Nanobody mutations against a Bradyrhizobium DUF2695 protein

The target was a DUF2695 domain-containing protein from Bradyrhizobium sp. CCBAU 051011, possibly a single domain of it.

Target sequence: MRREPMKFEILTPKSARWKSFVVLLGNTLTDGLPEGTWRCGNDGSGGSRHRYAEAVMAELGGIDIDGTLAFFREHGGYCDCEILFNVDRPDLNGPLDSAGVTSAAA

Starting nanobody, numbered sequentially along the chain: QVQLAESGGGLVQPGGSLRLSCSASGGTIRIYRMGWYRQAPGKQRELVASINMFRGSGTNYADSVKGRFTISRDNVEKRVYLEMNNLKPEDTAVYYCNARGWGVEYWGQGTQVTVSS

Structure prediction before any mutation:
Amino acid sequence: MRREPMKFEILTPKSARWKSFVVLLGNTLTDGLPEGTWRCGNDGSGGSRHRYAEAVMAELGGIDIDGTLAFFREHGGYCDCEILFNVDRPDLNGPLDSAGVTSAAA
Amino acid sequence: QVQLAESGGGLVQPGGSLRLSCSASGGTIRIYRMGWYRQAPGKQRELVASINMFRGSGTNYADSVKGRFTISRDNVEKRVYLEMNNLKPEDTAVYYCNARGWGVEYWGQGTQVTVSS
Repeated sequence: MRREPMKFEILTPKSARWKSFVVLLGNTLTDGLPEGTWRCGNDGSGGSRHRYAEAVMAELGGIDIDGTLAFFREHGGYCDCEILFNVDRPDLNGPLDSAGVTSAAA
Repeated sequence: QVQLAESGGGLVQPGGSLRLSCSASGGTIRIYRMGWYRQAPGKQRELVASINMFRGSGTNYADSVKGRFTISRDNVEKRVYLEMNNLKPEDTAVYYCNARGWGVEYWGQGTQVTVSS
């Protein structure tokens, strides 16, 4: 019996689903918290520093999570928060639409 | 919640200089990156420069403006500046302030920069 190669994508700022990912991650990191506060996997608990991003990627489906985390670390994303601070960069994004607007909400 | 206000656009001759300013208000600490995009008539809006508001000087520039434009920030006031030197006719565009916070993007209304003799 023959298995097809795994067809999981590496999620990067150029990916079509990138905006959905960062919206979901931003919501996950702030939902239910006081204004101006956030959570992050880098909280000293001993678990994965990317556990919120991992959960979001699992929800989206079809993502090579380990490969995506390697990309994030290469670009300064060593925890959930740093994905937004350091990886969600305009110079890494794909082109804007013809109206020059990126989607603001999922 | 977050509102962006741009200023400093105008008409300038080739080789001239302008300084754009953008201030963010309304949000508390949700902005982690600010920057400038520009859009000429009939063209896609493109990145000009961006700067990380939290860490270091983490700046990025479009290749077409490197060495001529400088982005800087005031973290206390959530304000950024774009110093534009040696302006060329191809820099003519509406310049938009942009801010990113926790997966949400905010845009200013734009300020016109025109480089013409």

The target's site combined helical residues, including Val22, Val23, Gly26, Leu29, Thr30, Leu84 and Phe85, with a loop from Leu33 to Trp38 and a stretch containing Asp88, Pro90 and Asp91. All structures and binding outcomes here were predicted by computer, not measured. Each mutant was compared with its parent sequence, the best design up to that point.

With serine in place of Ile29 in the binder's CDR1, the predicted result was a gain. Isoleucine had rested against target Gly36, whereas serine only grazed Glu35 and Gly36. A small polar residue may suit this loop edge better, although contacts also rearranged around target Leu96. The mutation was kept.

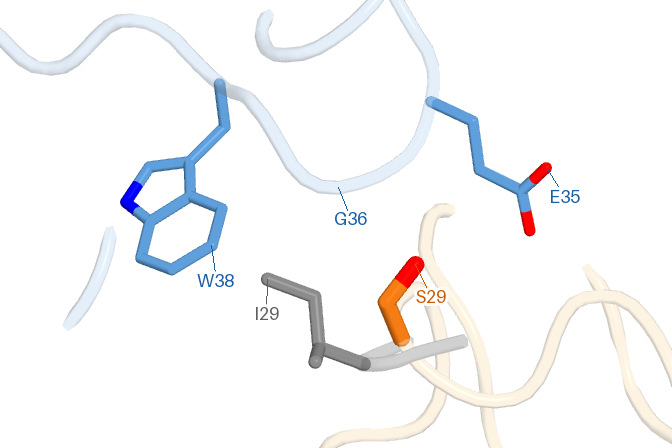
Serine (orange) in place of Ile29 (gray), with target Glu35, Gly36 and Trp38 in blue. These views use one predicted model apiece and draw its polar contacts as dashes; only those that persist from model to model count as bonds in the text.

In the modelled complex, the mutant with leucine in place of Thr28 in CDR1 bound less favorably than the parent sequence. Threonine had brushed target Glu35, and leucine found no lasting partner. Exposing a hydrophobic side chain may have been costly, but the contacts explained little.

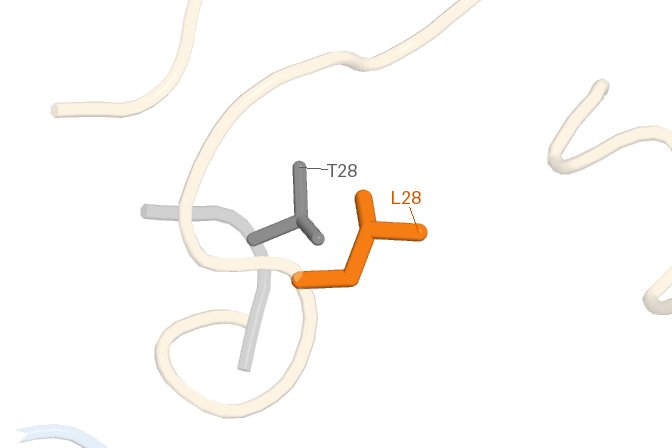
Leucine in place of Thr28, with no target residue near enough to draw.

Asparagine in place of Ser50 in CDR2 gave a weaker predicted binder. Serine had lightly touched target Pro90, and asparagine merely skimmed Pro90 and Asp91. The binder's framework Leu47 lost its packing on Pro90, suggesting that the larger amide disturbed the fit around the proline ring.

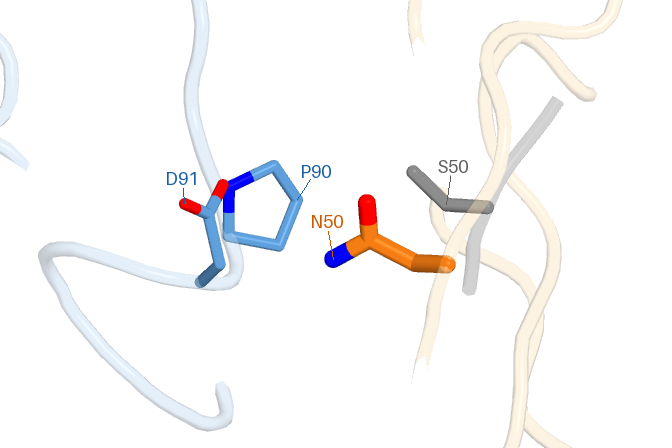
Asparagine in place of Ser50, beside target Pro90 and Asp91.

The computed outcome for phenylalanine in place of Gly103 in CDR3 was strongly negative. Glycine had lain lightly against target Val22, Val23, Gly26 and Asn27, and the mutant could not be placed with confidence. So close to the helix, adding a side chain may have disrupted the loop's approach.

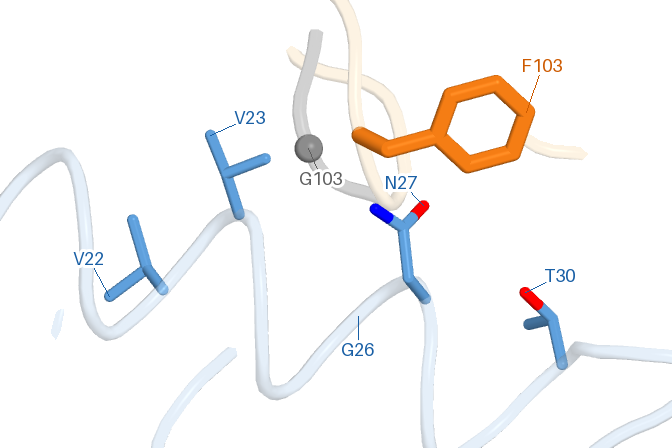
Phenylalanine in place of Gly103, near target Val22, Val23, Gly26, Asn27 and Thr30.

Threonine in place of Gly103 fell far below the parent sequence in predicted binding. Again no reliable arrangement of the complex emerged. Threonine is small and polar, so aromatic bulk was unlikely to be the whole problem, and the loop may need glycine's backbone freedom.

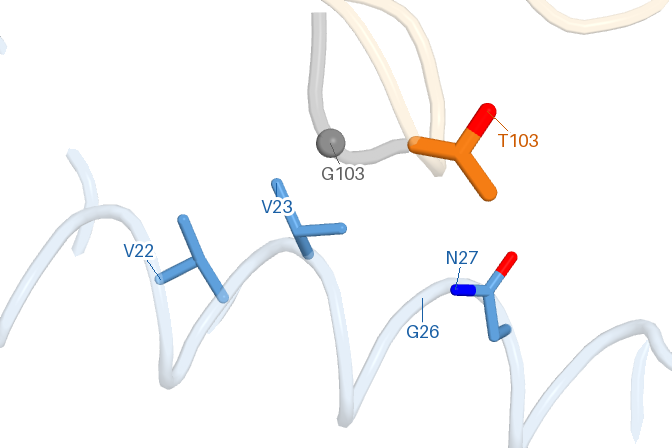
Threonine in place of Gly103, near target Val22, Val23, Gly26 and Asn27.

With tyrosine in place of Asn52 in CDR2, the predicted interaction was weakened. Asparagine had hydrogen-bonded to the backbone of target Phe85, while tyrosine made only glancing contact with Phe85 and Asn86. The binder's Arg33 lost its bond to that backbone too. A short amide probably reached it in a way the long ring could not. The parent sequence stood.

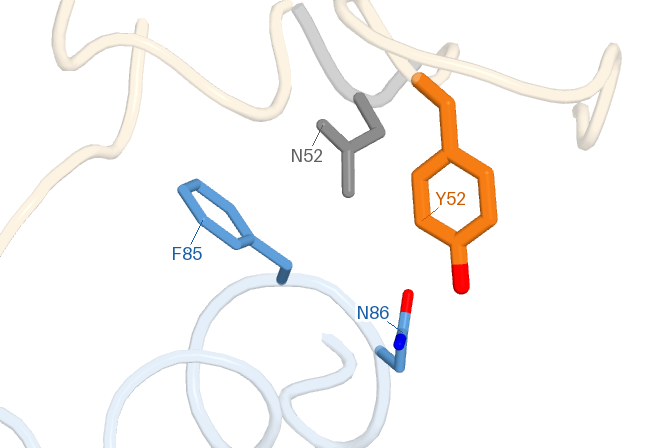
Tyrosine in place of Asn52, beside target Phe85 and Asn86.

Arginine in place of Gly103 was predicted to be a large loss. The model gave no trustworthy pose, so no new contacts could be read. A flexible, charged side chain seemed no better suited to this helix face than phenylalanine or threonine.

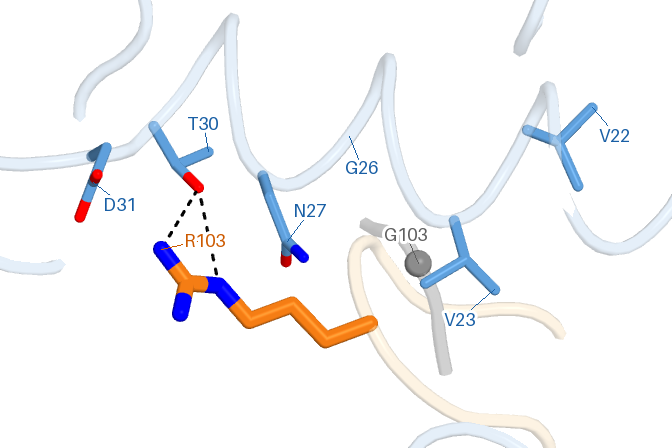
Arginine in place of Gly103, near target Val22, Val23, Gly26, Asn27, Thr30 and Asp31.

The mutant with phenylalanine in place of Trp102 in CDR3 was modelled to bind more favorably. Both rings packed into the largely hydrophobic pocket formed by target Gly26, Leu29, Thr30, Trp38, Leu84 and Phe85. The binder's Arg30 now also lay against target Gly36 and hydrogen-bonded to the Thr37 backbone. The smaller ring may have let CDR1 settle closer. This mutant became the parent sequence.

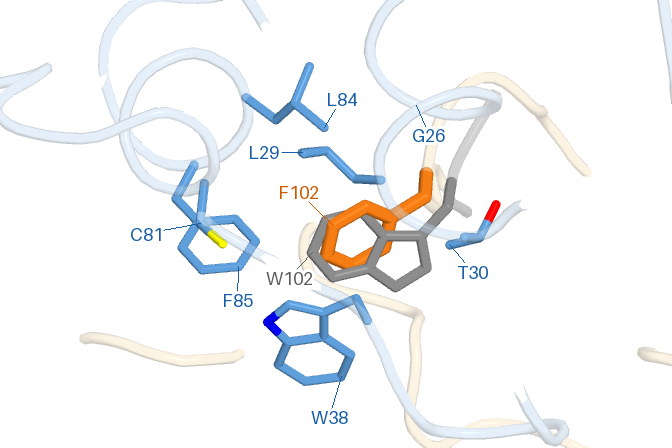
Phenylalanine in place of Trp102, among target Gly26, Leu29, Thr30, Trp38, Leu84 and Phe85.

Isoleucine in place of Gly103 made a much weaker predicted binder. It packed against target Asn27, but glycine's light contacts with Val22, Val23 and Gly26 disappeared and the nanobody shifted. The binder's Arg100 came off target Pro90. Accommodating the side chain apparently disturbed the wider interface.

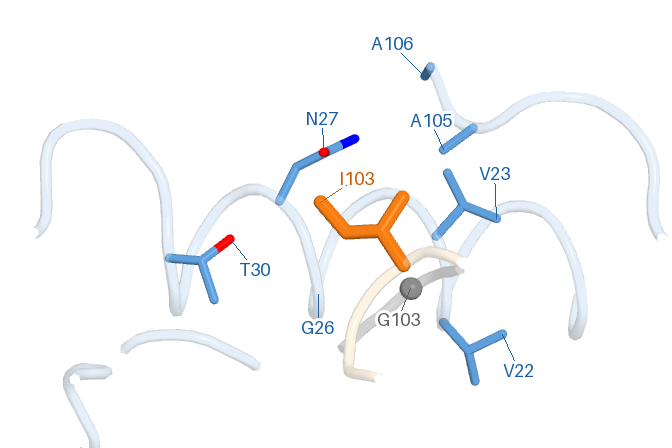
Isoleucine in place of Gly103, near target Val22, Val23, Gly26, Asn27 and Thr30.

For histidine in place of Phe102, the computed effect on binding was sharply negative. Of the pocket that phenylalanine had filled, histidine retained only target Thr30. The nanobody moved, and its Arg30 lost backbone bonds to target Pro34 and Thr37. Histidine was probably too polar for a pocket that had accepted both larger, more hydrophobic rings.

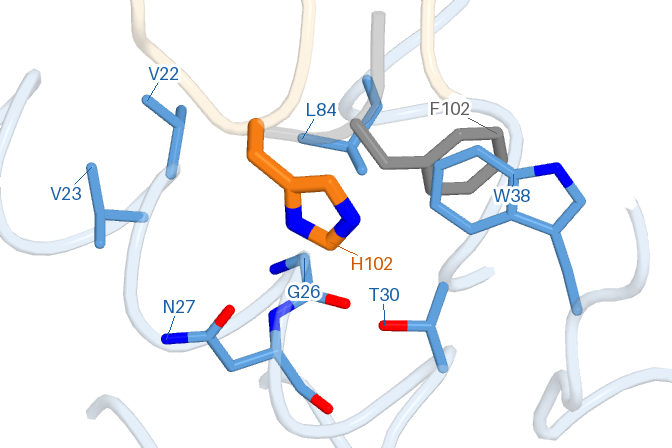
Histidine in place of Phe102, near target Gly26, Thr30, Trp38 and Leu84.

The prediction placed serine in place of Gly56 in CDR2 above the parent sequence. Neither residue made sustained contact with the target. Elsewhere, binder Tyr32 gained a hydrogen bond to target Asp88, and binder Arg100 gained one to target Asn93. Serine may have steadied the loop, though no direct contact explained the gain. It was carried forward.

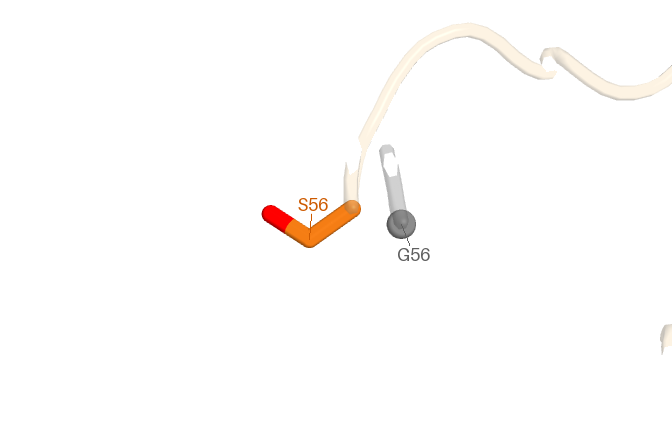
Serine in place of Gly56, with no target residue near enough to draw.

With leucine in place of Arg30 in CDR1, the modelled interaction was greatly weakened. Arginine had lain along target Thr30, Glu35, Gly36 and Trp38 while hydrogen-bonding to the backbone of Pro34 and Thr37. Leucine kept only the packing on Gly36 and Trp38. Its side chain is shorter and cannot donate hydrogen bonds, which likely accounted for the loss.

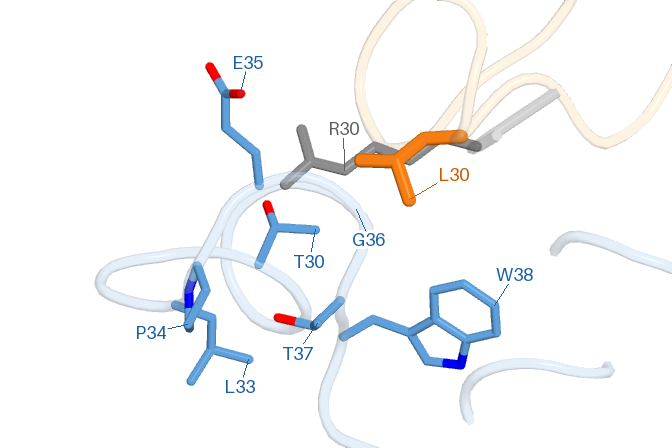
Leucine in place of Arg30, beside target Thr30 and the loop from Leu33 to Trp38.

Lysine in place of Phe54 in CDR2 was a predicted gain. Phenylalanine had packed on target Trp38 and Phe85, and lysine kept only Phe85. However, binder Arg55 now also met Phe85, and binder Ser29 bonded to the backbone of target Gly36. Lysine's aliphatic stem may have supplied enough packing while giving its neighbors room. The mutation joined the parent sequence.

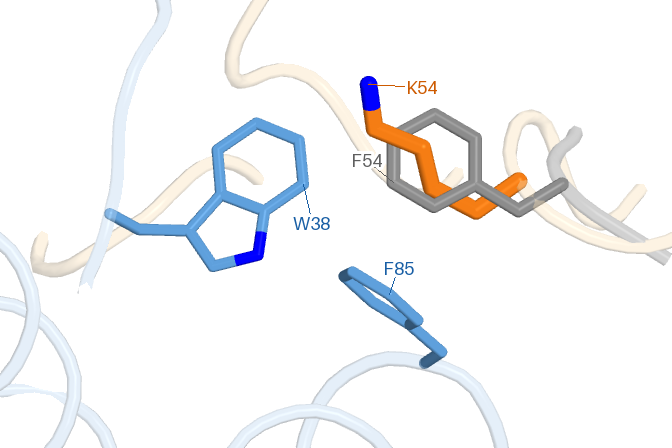
Lysine in place of Phe54, beside target Trp38 and Phe85.

The mutant with lysine in place of Arg100 in CDR3 was computed to bind about as favorably as the parent sequence. Lysine preserved the salt bridge to target Asp88, but gave up arginine's bond to the Asp88 backbone and its packing on Pro90. The charge pairing thus appeared to matter most. Arginine was retained.

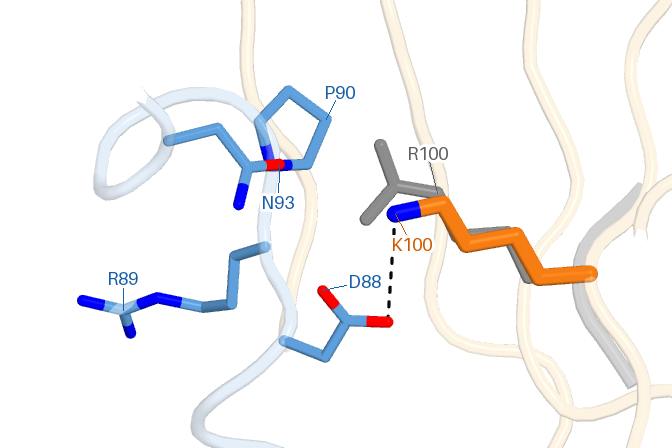
Lysine in place of Arg100, near target Asp88, Arg89, Pro90 and Asn93.

Glutamine in place of Arg33 in CDR1 gave a roughly equivalent predicted binder. Both side chains packed on target Pro90, suggesting that charge was dispensable here. The nanobody shifted, and its Asn60 gained a hydrogen bond to target Arg89 while its Asn52 lost one to target Asn86. The mutation was not adopted.

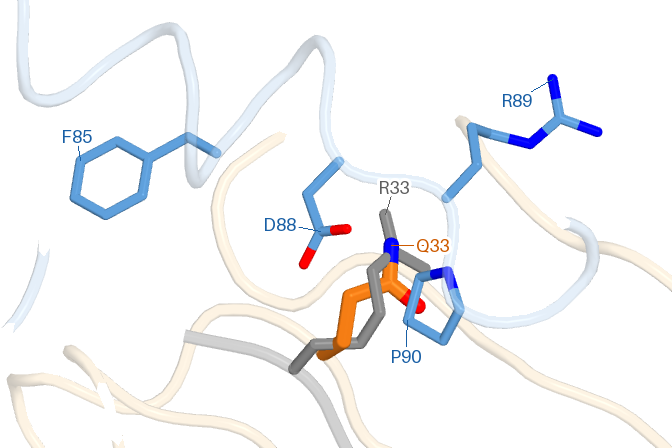
Glutamine in place of Arg33, near target Phe85, Asp88, Arg89 and Pro90.

The computed outcome for tyrosine in place of Gly103 was negative. The ring packed on target Gly26 and Asn27, replacing glycine's light touch along the helix, and binder Tyr37 and Arg45 reached target Leu96. The added contacts did not explain the loss. It was milder than with the other replacements here, so size alone was not the rule, although the parent sequence had also changed.

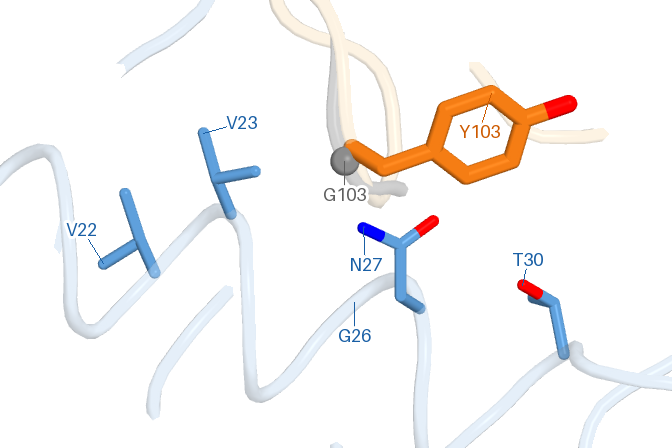
Tyrosine in place of Gly103, near target Val22, Val23, Gly26, Asn27 and Thr30.

Valine in place of Arg100 came out below the parent sequence in predicted binding. It scarcely reached target Asp88, losing the salt bridge, the backbone bond and the packing on Pro90. Binder Arg33 paired with Asp88 instead, apparently without fully compensating. Together with the lysine result, this pointed to a preference for a long, positively charged side chain.

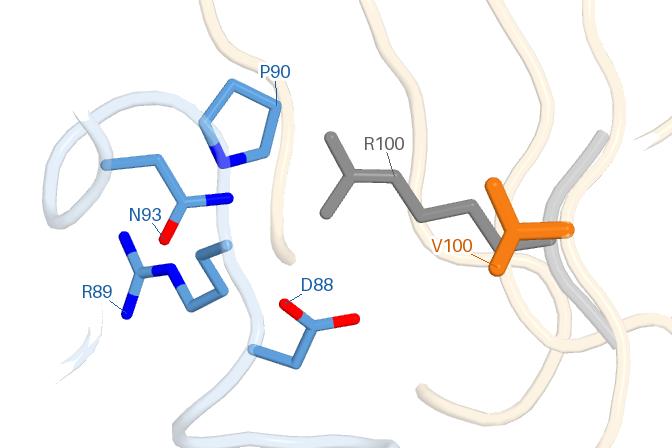
Valine in place of Arg100, near target Asp88, Arg89, Pro90 and Asn93.

The best design carried serine in place of Ile29, lysine in place of Phe54, serine in place of Gly56 and phenylalanine in place of Trp102. Its predicted binding was far better than that of the starting nanobody, and its interface was modelled with confidence.

Final sequence: QVQLAESGGGLVQPGGSLRLSCSASGGTSRIYRMGWYRQAPGKQRELVASINMKRSSGTNYADSVKGRFTISRDNVEKRVYLEMNNLKPEDTAVYYCNARGFGVEYWGQGTQVTVSS

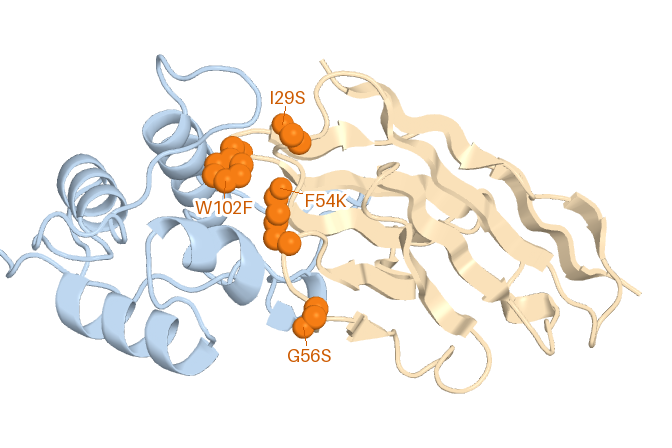
The final complex, with the target in pale blue, the binder in pale orange and the side chains that differ from the start as orange spheres.

The predictions favored an interface built on three binder positions. Position 102 wanted a hydrophobic ring, preferably phenylalanine, in the pocket lined by target Leu29, Trp38, Leu84 and Phe85. Position 30 wanted arginine, hydrogen-bonding to the backbone of target Pro34 and Thr37. Position 100 wanted arginine or lysine opposite target Asp88.

Around these, the predictions favored glycine at binder position 103, serine at 29, 50 and 56, threonine at 28, asparagine at 52 and lysine at 54, while 33 accepted arginine or glutamine. In the final model, binder Tyr32 and Asn60 also hydrogen-bonded to target Asp88 and Asp91 respectively, and binder Arg55 paired with target Glu82, but none of these was varied. The changes to avoid were a side chain at binder position 103, a polar ring at 102, aliphatic replacements at 28, 30 or 100, and added bulk at 50 or 52.